# Nanobody designs against glycine cleavage system protein H

The target is glycine cleavage system protein H from Antrihabitans, possibly a single domain of it.

Target sequence: MATQNWLTVATSTNYFDVPLRISMMPVVAQQIGAVSAVDLPRVGSVVEAGAQCGVVVSAGESTGLYSPVTGRVTIVNDAVSSDPGLAAADPTGAGWLFAVLPSRG

Starting nanobody, numbered sequentially along the chain: QVQLVESGGGLVQPGGSLRLSCVDSRSISDYYDRNWYRQAPGKERELVAALSYYGGAYYADSVKGRFTISRDNAKNTVYLQMRDLKPEDTAVYYCNLEDLRDLNYNPWGQGTQVTVSS

Co-folded model of the target and the binder:
């Protein structure tokens, strides 16, 4: 079965531009309808590439969010906490989700 | 100029398989998201599958478990492997790129026809 894995790195092609901002893939954001809630990792926590790190709720359904990178979460976007709809409305702009300082492997 | 060329379409019986390819003439960056859309006559174009540079993937509900998107960066090619094809999958299939550094740059291919018929 094909894996649904909706997050991407939104800020740069160069992983030396840290911390990396994580967002929903823009094409997915256009497909999933209104986002009513997001559950994001906490500042200071470690996320692992391919592991679940949060949840998004759209159209009344919960979908797991899986980190594209391994590292420590340094920032969570308070604008999305206050207005989850930004995550889909402007995913690579105002709707970015959290930032990760990448670590080895 | 980026040029996207789709291939691999054709006529297939229900339950059959096809593998679509999209070759990207531009080989400068690995950071493109790669998407497959389809459009049946008289219908709006719909997103079928998407593959992020970082390995994330999306599939439309209508194709989950039957279609797989993948890429071969050495050949600048993205694939859509279609299995268990149904008449409802009949459409022109288009590939498209999104540049993560320039969201206004999203070139399209010319499309390849897939027809699923008894």

Every structure and every effect on binding described here is a computed prediction, not a measurement.

## Positions across the three CDRs

The first design makes the replacement D33Y in CDR1. The starting nanobody, which serves as the parent, has no reliable placement on the target, so Asp33 has no assignable partners. The result is a predicted loss. The variant's placement is also uncertain, leaving no structural explanation.

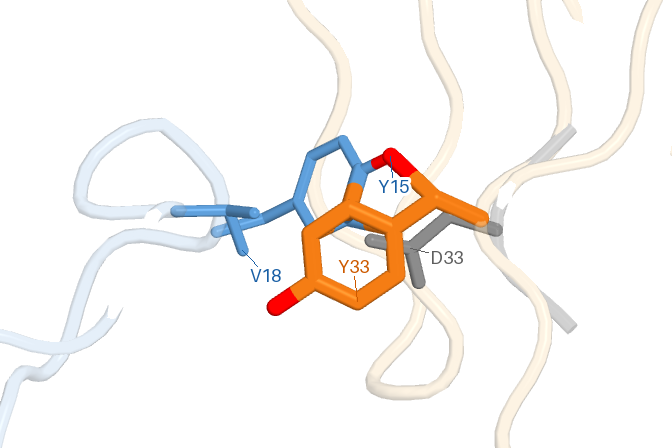
D33Y near target Tyr15 and Val18, with the parent overlaid on the new pose and the old side chain gray, the new one orange and target residues blue. In every panel, a dashed line is a polar contact in that particular model; some don't hold up in repeat predictions, and the text doesn't count them.

L100G removes the side chain of Leu100 in CDR3, whose contacts are likewise unknown. Predicted binding is essentially unchanged. The binder still has no definite position, and the parent stays.

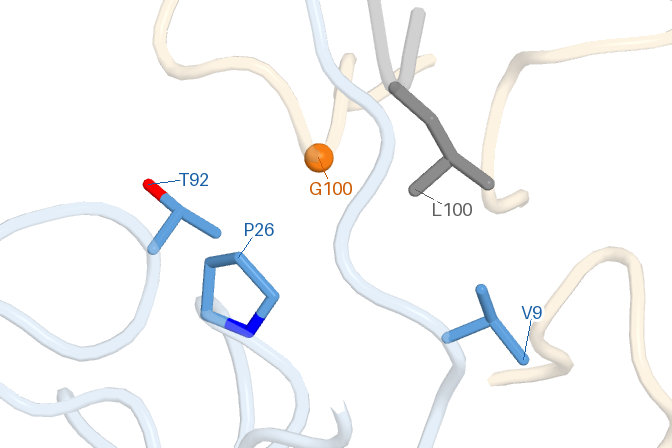
L100G with target Val9, Pro26 and Thr92.

In CDR2, A57T enlarges an alanine with no established partner. This design comes out behind in the prediction. Threonine adds a branch and a hydroxyl, but without a dependable pose neither can be blamed.

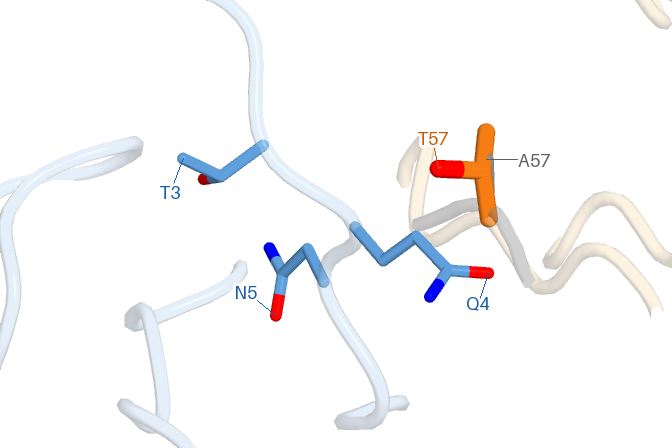
A57T beside target Thr3, Gln4 and Asn5.

Y58R puts a long, positively charged side chain in place of CDR2's Tyr58, whose surroundings are also unresolved. It is expected to reduce affinity, and the complex remains too uncertain to show why.

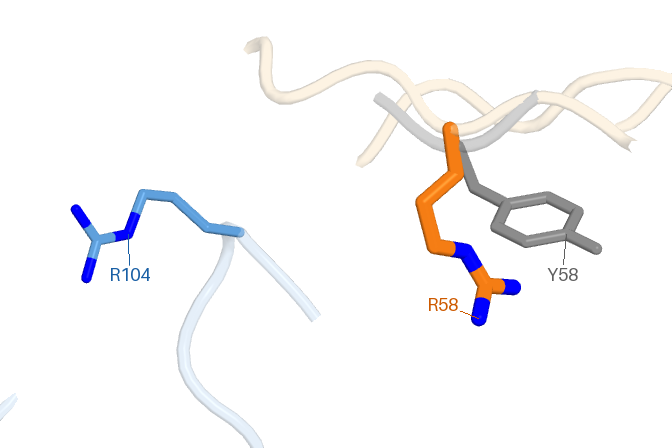
Y58R and target Arg104, with the parent overlaid on the new pose.

Y58D gives the same tyrosine's place to a short, negatively charged residue. This too is expected to hurt, again with no trustworthy contacts. Since both charges fare poorly, losing the ring may matter more than the sign of the charge.

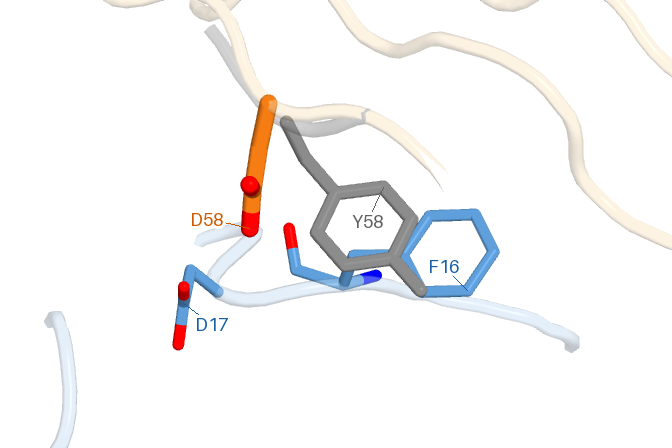
Y58D with target Phe16 and Asp17, the parent overlaid on the new pose.

## CDR2 and its surroundings

Y54I exchanges another CDR2 tyrosine, also without known contacts, for a compact aliphatic residue. It brings a predicted gain and becomes the parent. The nanobody now has a credible pose, with Ile54 lying against target loop residues Leu7, Thr8, Val9 and Pro68. This largely nonpolar patch probably accommodates isoleucine more readily than a long ring tipped with a hydroxyl.

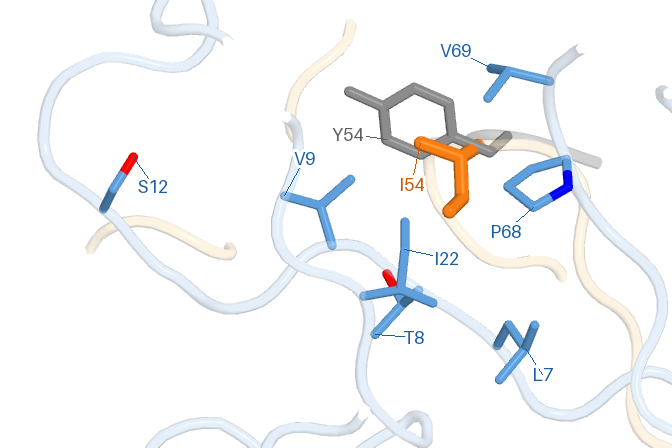
Y54I among target Leu7, Thr8, Val9, Ser12, Ile22, Pro68 and Val69.

In the new parent, binder Tyr58 rests against target Trp6 and the helix residues Val28 and Gln31. Y58I puts isoleucine there, and the outcome is a large predicted loss. The pose becomes unreliable, suggesting that a branched hydrophobe cannot supply the reach and flat face of the ring.

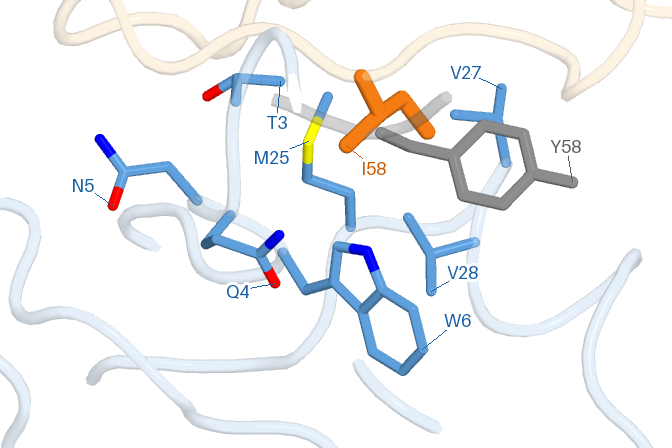
Y58I with target Thr3, Gln4, Asn5, Trp6, Met25, Val27 and Val28.

S52F replaces a CDR2 serine that hydrogen-bonds to the backbone of target Leu7 and touches target Thr8 and Met25. Affinity is expected to fall sharply, and the binder no longer settles in a clear position. Phenylalanine lacks the hydroxyl for that bond and is probably too bulky so close to the target's main chain.

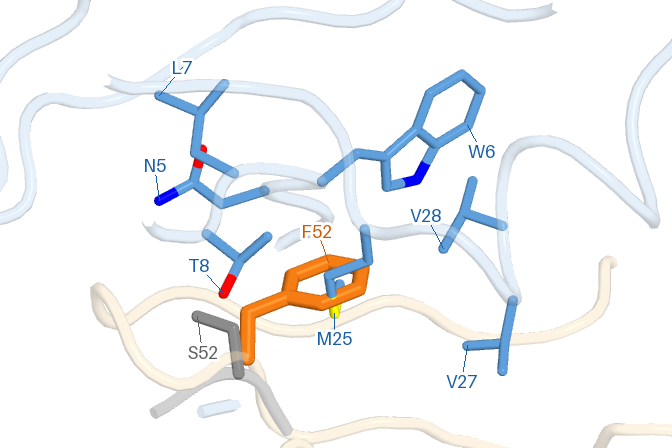
S52F overlaid on the parent's pose, near target Asn5, Trp6, Leu7, Thr8, Met25, Val27 and Val28.

## The CDR3 and CDR2 contact surfaces

L100M changes the CDR3 leucine, which in this parent contacts target Tyr15. The design comes out far ahead in the prediction and is the new parent, carrying Y54I+L100M. Met100 lies against target Ala10 and Pro26, and its backbone hydrogen-bonds with that of target Thr11. Elsewhere, binder Tyr53 gains a hydrogen bond to the backbone of target Val9 and binder Glu98 meets target Pro26, while binder Tyr58 loses touch with target Gln31. The flexible, unbranched methionine may let CDR3 settle close enough for the main chains to pair.

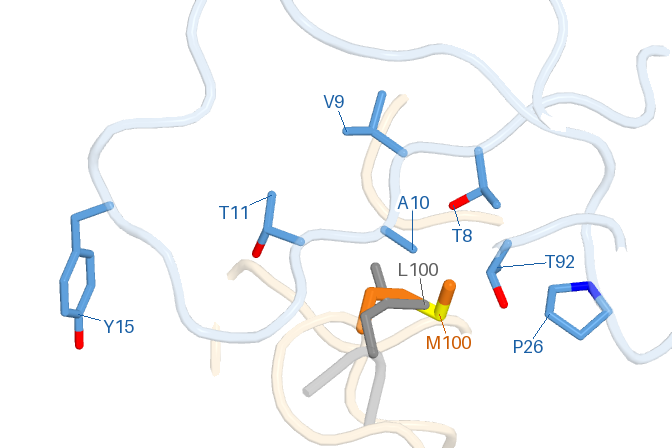
L100M with target Thr8, Val9, Ala10, Thr11, Tyr15, Pro26 and Thr92.

Y58F takes the hydroxyl off binder Tyr58, now in contact with target Trp6 and Val28. The prediction shows no real change, so the parent keeps its tyrosine. Phe58 retains those partners and also reaches target Gln31. The ring appears to do the work, with little help from the hydroxyl.

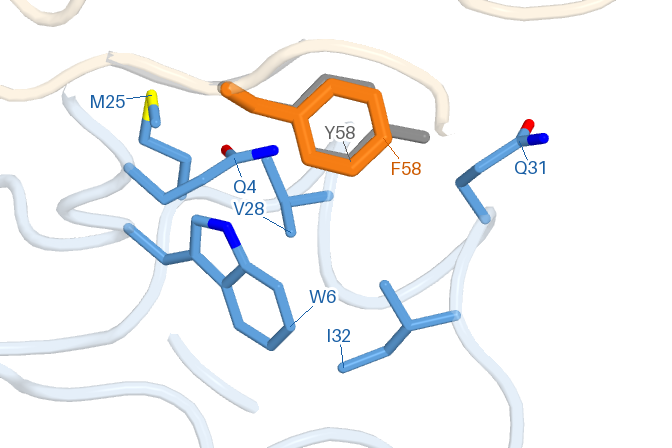
Y58F with target Gln4, Trp6, Met25, Val28, Gln31 and Ile32.

Y58L places leucine where the same tyrosine meets target Trp6 and Val28. This is expected to hurt badly. No dependable pose remains, and the resemblance to the isoleucine result implies that hydrophobicity alone is insufficient here.

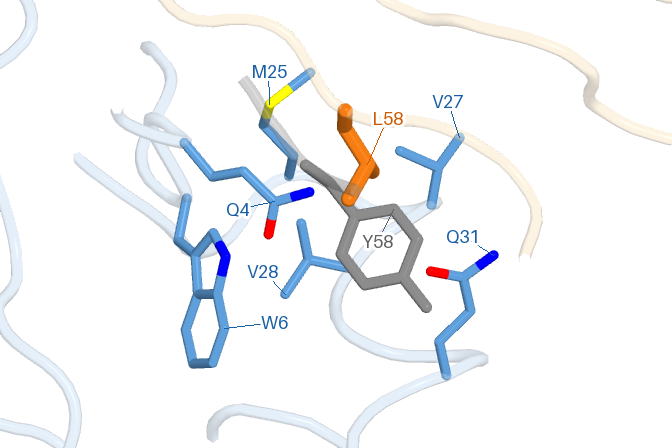
Y58L with target Gln4, Trp6, Met25, Val27, Val28 and Gln31.

G56Q adds a side chain to Gly56 in CDR2, which only grazes target Asn5, Leu7 and Met25. A large predicted loss follows, and the binder's placement turns uncertain. There may be no room for glutamine, or the loop may need a backbone conformation that glycine adopts more easily. Light contact evidently does not make a position free to vary.

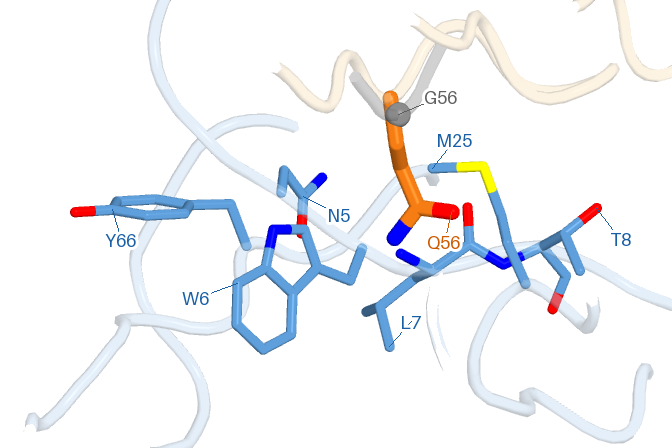
G56Q overlaid on the parent's pose, near target Asn5, Trp6, Leu7, Thr8, Met25 and Tyr66.

With Y58H, an imidazole replaces the tyrosine ring that sits against target Trp6 and Val28. The design falls far behind in the prediction and cannot be placed with confidence. Histidine is aromatic, but probably too small and polar to cover this nonpolar surface as tyrosine and phenylalanine do.

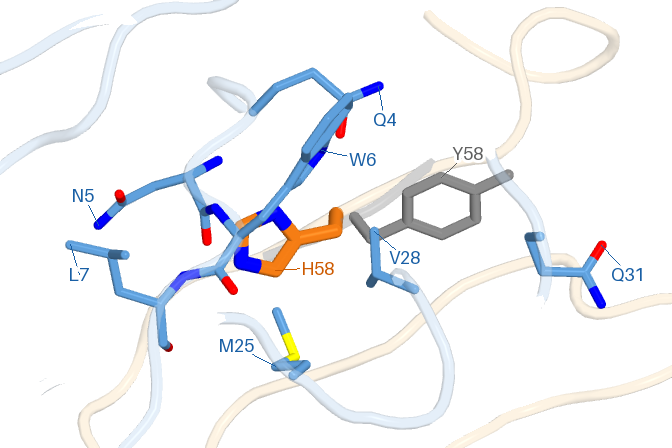
Y58H overlaid on the parent's pose, near target Gln4, Asn5, Trp6, Leu7, Met25, Val28 and Gln31.

Y53W enlarges the CDR2 residue that lies against target Val9 and hydrogen-bonds to its backbone. The replacement is expected to enhance affinity and joins Y54I+L100M in the parent. Trp53 keeps both interactions and extends to target Phe16, while binder Leu103 gains contact with target Ala10. The indole likely suits this spot because it offers more nonpolar surface and can still donate a hydrogen bond.

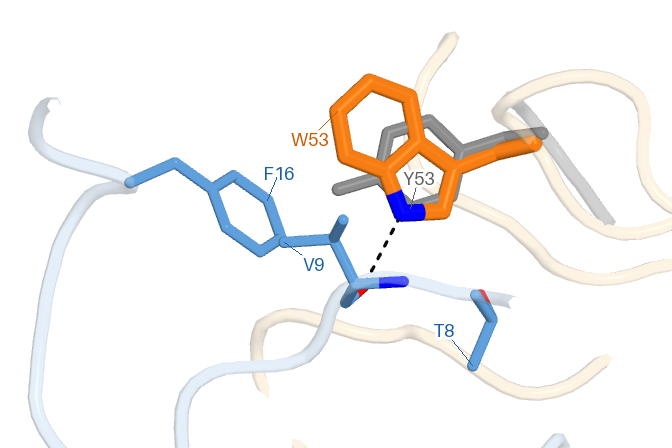
Y53W with target Thr8, Val9 and Phe16.

## Contacts around the target's Pro26 and Val27

M100L restores leucine in place of the CDR3 methionine, which touches target Ala10 and Pro26 and pairs backbones with target Thr11. The predicted loss is large. Leu100 contacts target Thr8, Ala10 and Pro26, but the backbone bond is gone. Binder Ile54 also loses target Leu7, and binder Leu103 loses target Ala10 and Thr92. Leucine's branch seems to shift how the loops sit, supporting the idea that methionine's shape matters.

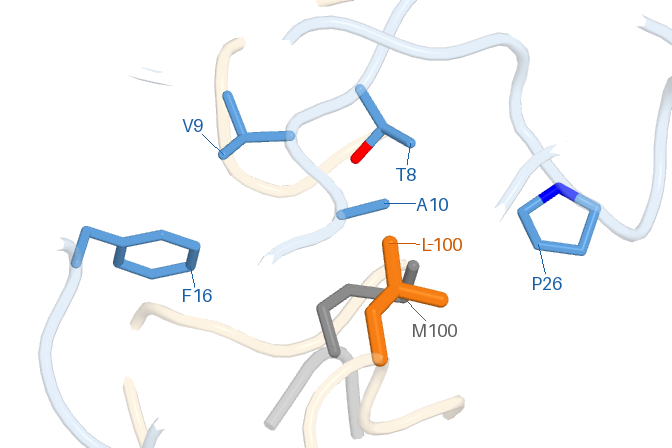
M100L with target Thr8, Val9, Ala10, Phe16 and Pro26.

N35G strips the side chain from Asn35 in CDR1, which leans on Val27 of the target helix. It is expected to reduce affinity. Gly35 makes no lasting contact with the target, so the replacement probably leaves a gap beside the valine and may also loosen the binder's local structure.

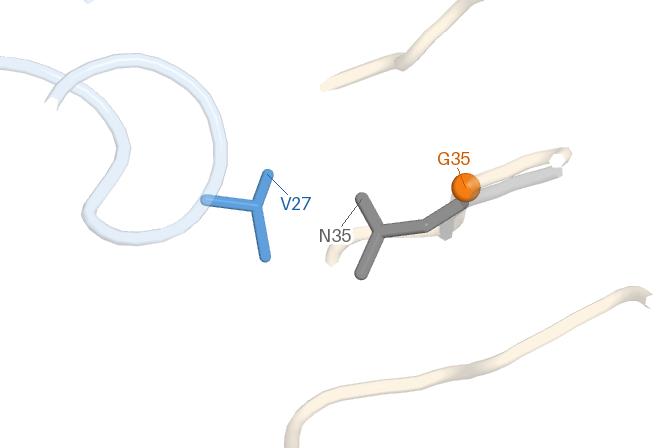
N35G beside target Val27.

Y58T substitutes a small, branched, polar residue for the binder tyrosine against target Trp6 and Val28. The prediction puts it well behind the parent, by a wide margin and without a reliable pose. Threonine retains a hydroxyl but no ring, which fits the inference that this site needs a broad, nonpolar aromatic face.

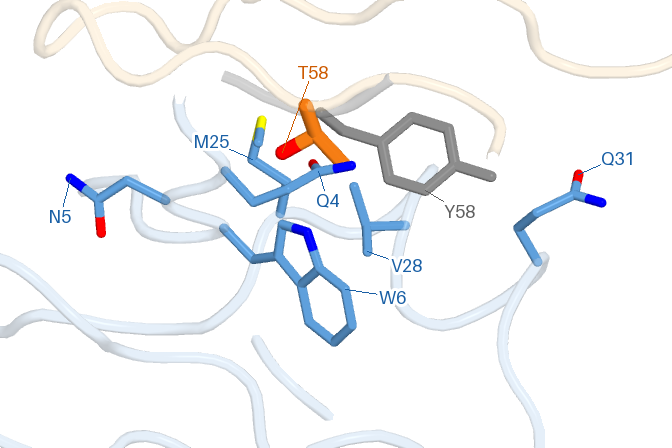
Y58T overlaid on the parent's pose, near target Gln4, Asn5, Trp6, Met25, Val28 and Gln31.

M100F puts a rigid ring where binder Met100 meets target Ala10 and Pro26 and bonds to the backbone of target Thr11. This is expected to hurt, though less than leucine. Phe100 touches the same target residues but does not form the backbone hydrogen bond. Binder Glu98 loses target Pro26, and binder Leu103 loses target Ala10 and Thr92. The ring plausibly fills the site while holding the rest of CDR3 away.

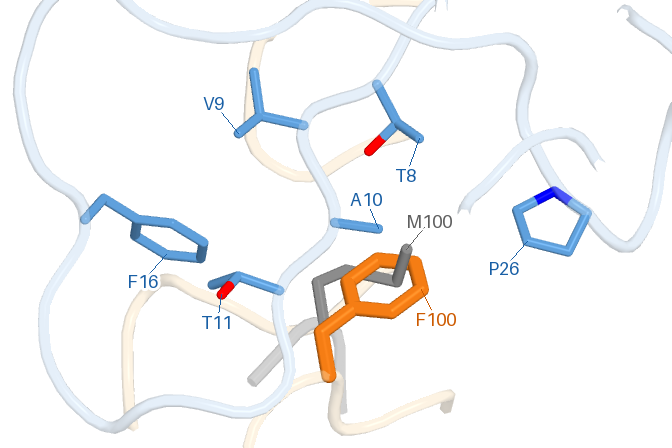
M100F with target Thr8, Val9, Ala10, Thr11, Phe16 and Pro26.

## The assembled interface

The best design overall carries Y53W+Y54I+L100M. It comes out far ahead of the starting nanobody in the prediction, and its interface is modelled with confidence.

Final sequence: QVQLVESGGGLVQPGGSLRLSCVDSRSISDYYDRNWYRQAPGKERELVAALSWIGGAYYADSVKGRFTISRDNAKNTVYLQMRDLKPEDTAVYYCNLEDMRDLNYNPWGQGTQVTVSS

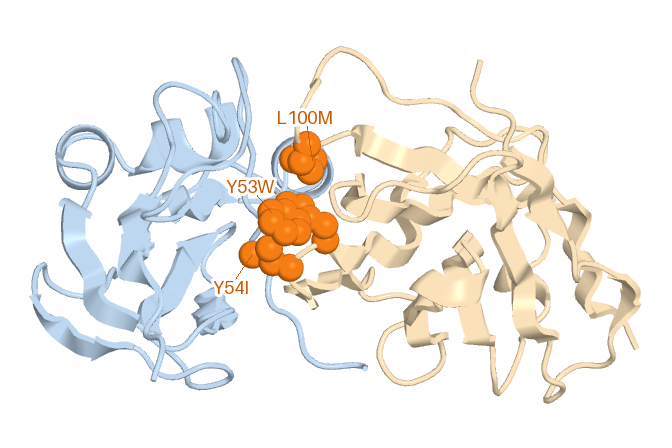
The whole final complex, with the target pale blue, the binder pale orange and the side chains that differ from the start as orange spheres.

## What this target wants from a binder

The predictions favor a binder that follows the target's N-terminal loop, from Ala2 to Thr11, and covers the nearby helix face at Pro26, Val27, Val28 and Gln31, combining nonpolar contact with hydrogen bonds to exposed backbone.

CDR2 carries much of this. The modelled preferences are a small hydrogen-bonding serine at 52 beside target Leu7, tryptophan at 53 against target Val9 and Phe16, a compact hydrophobe such as isoleucine at 54, and glycine at 56. Position 58 favors tyrosine or phenylalanine against target Trp6 and Val28. In CDR3, methionine at 100 fits against target Ala10 and Pro26 while allowing the backbone bond to target Thr11. In CDR1, Asn35 is worth keeping against target Val27.

The final model also has hydrogen bonds from binder Asp33 to target Thr8 and from the binder's Ala57 backbone to that of target Asn5. Replacing either residue gives a predicted loss, although only in a parent with an uncertain pose. Binder Tyr31, Leu47, Tyr59, Lys64, Glu98, Arg101 and Leu103 add contacts whose importance is untested.

The predictions argue against added bulk at binder positions 52 and 56, removal of the side chain at 35, leucine or phenylalanine at 100, and aliphatic, charged or smaller polar residues at 58, histidine included.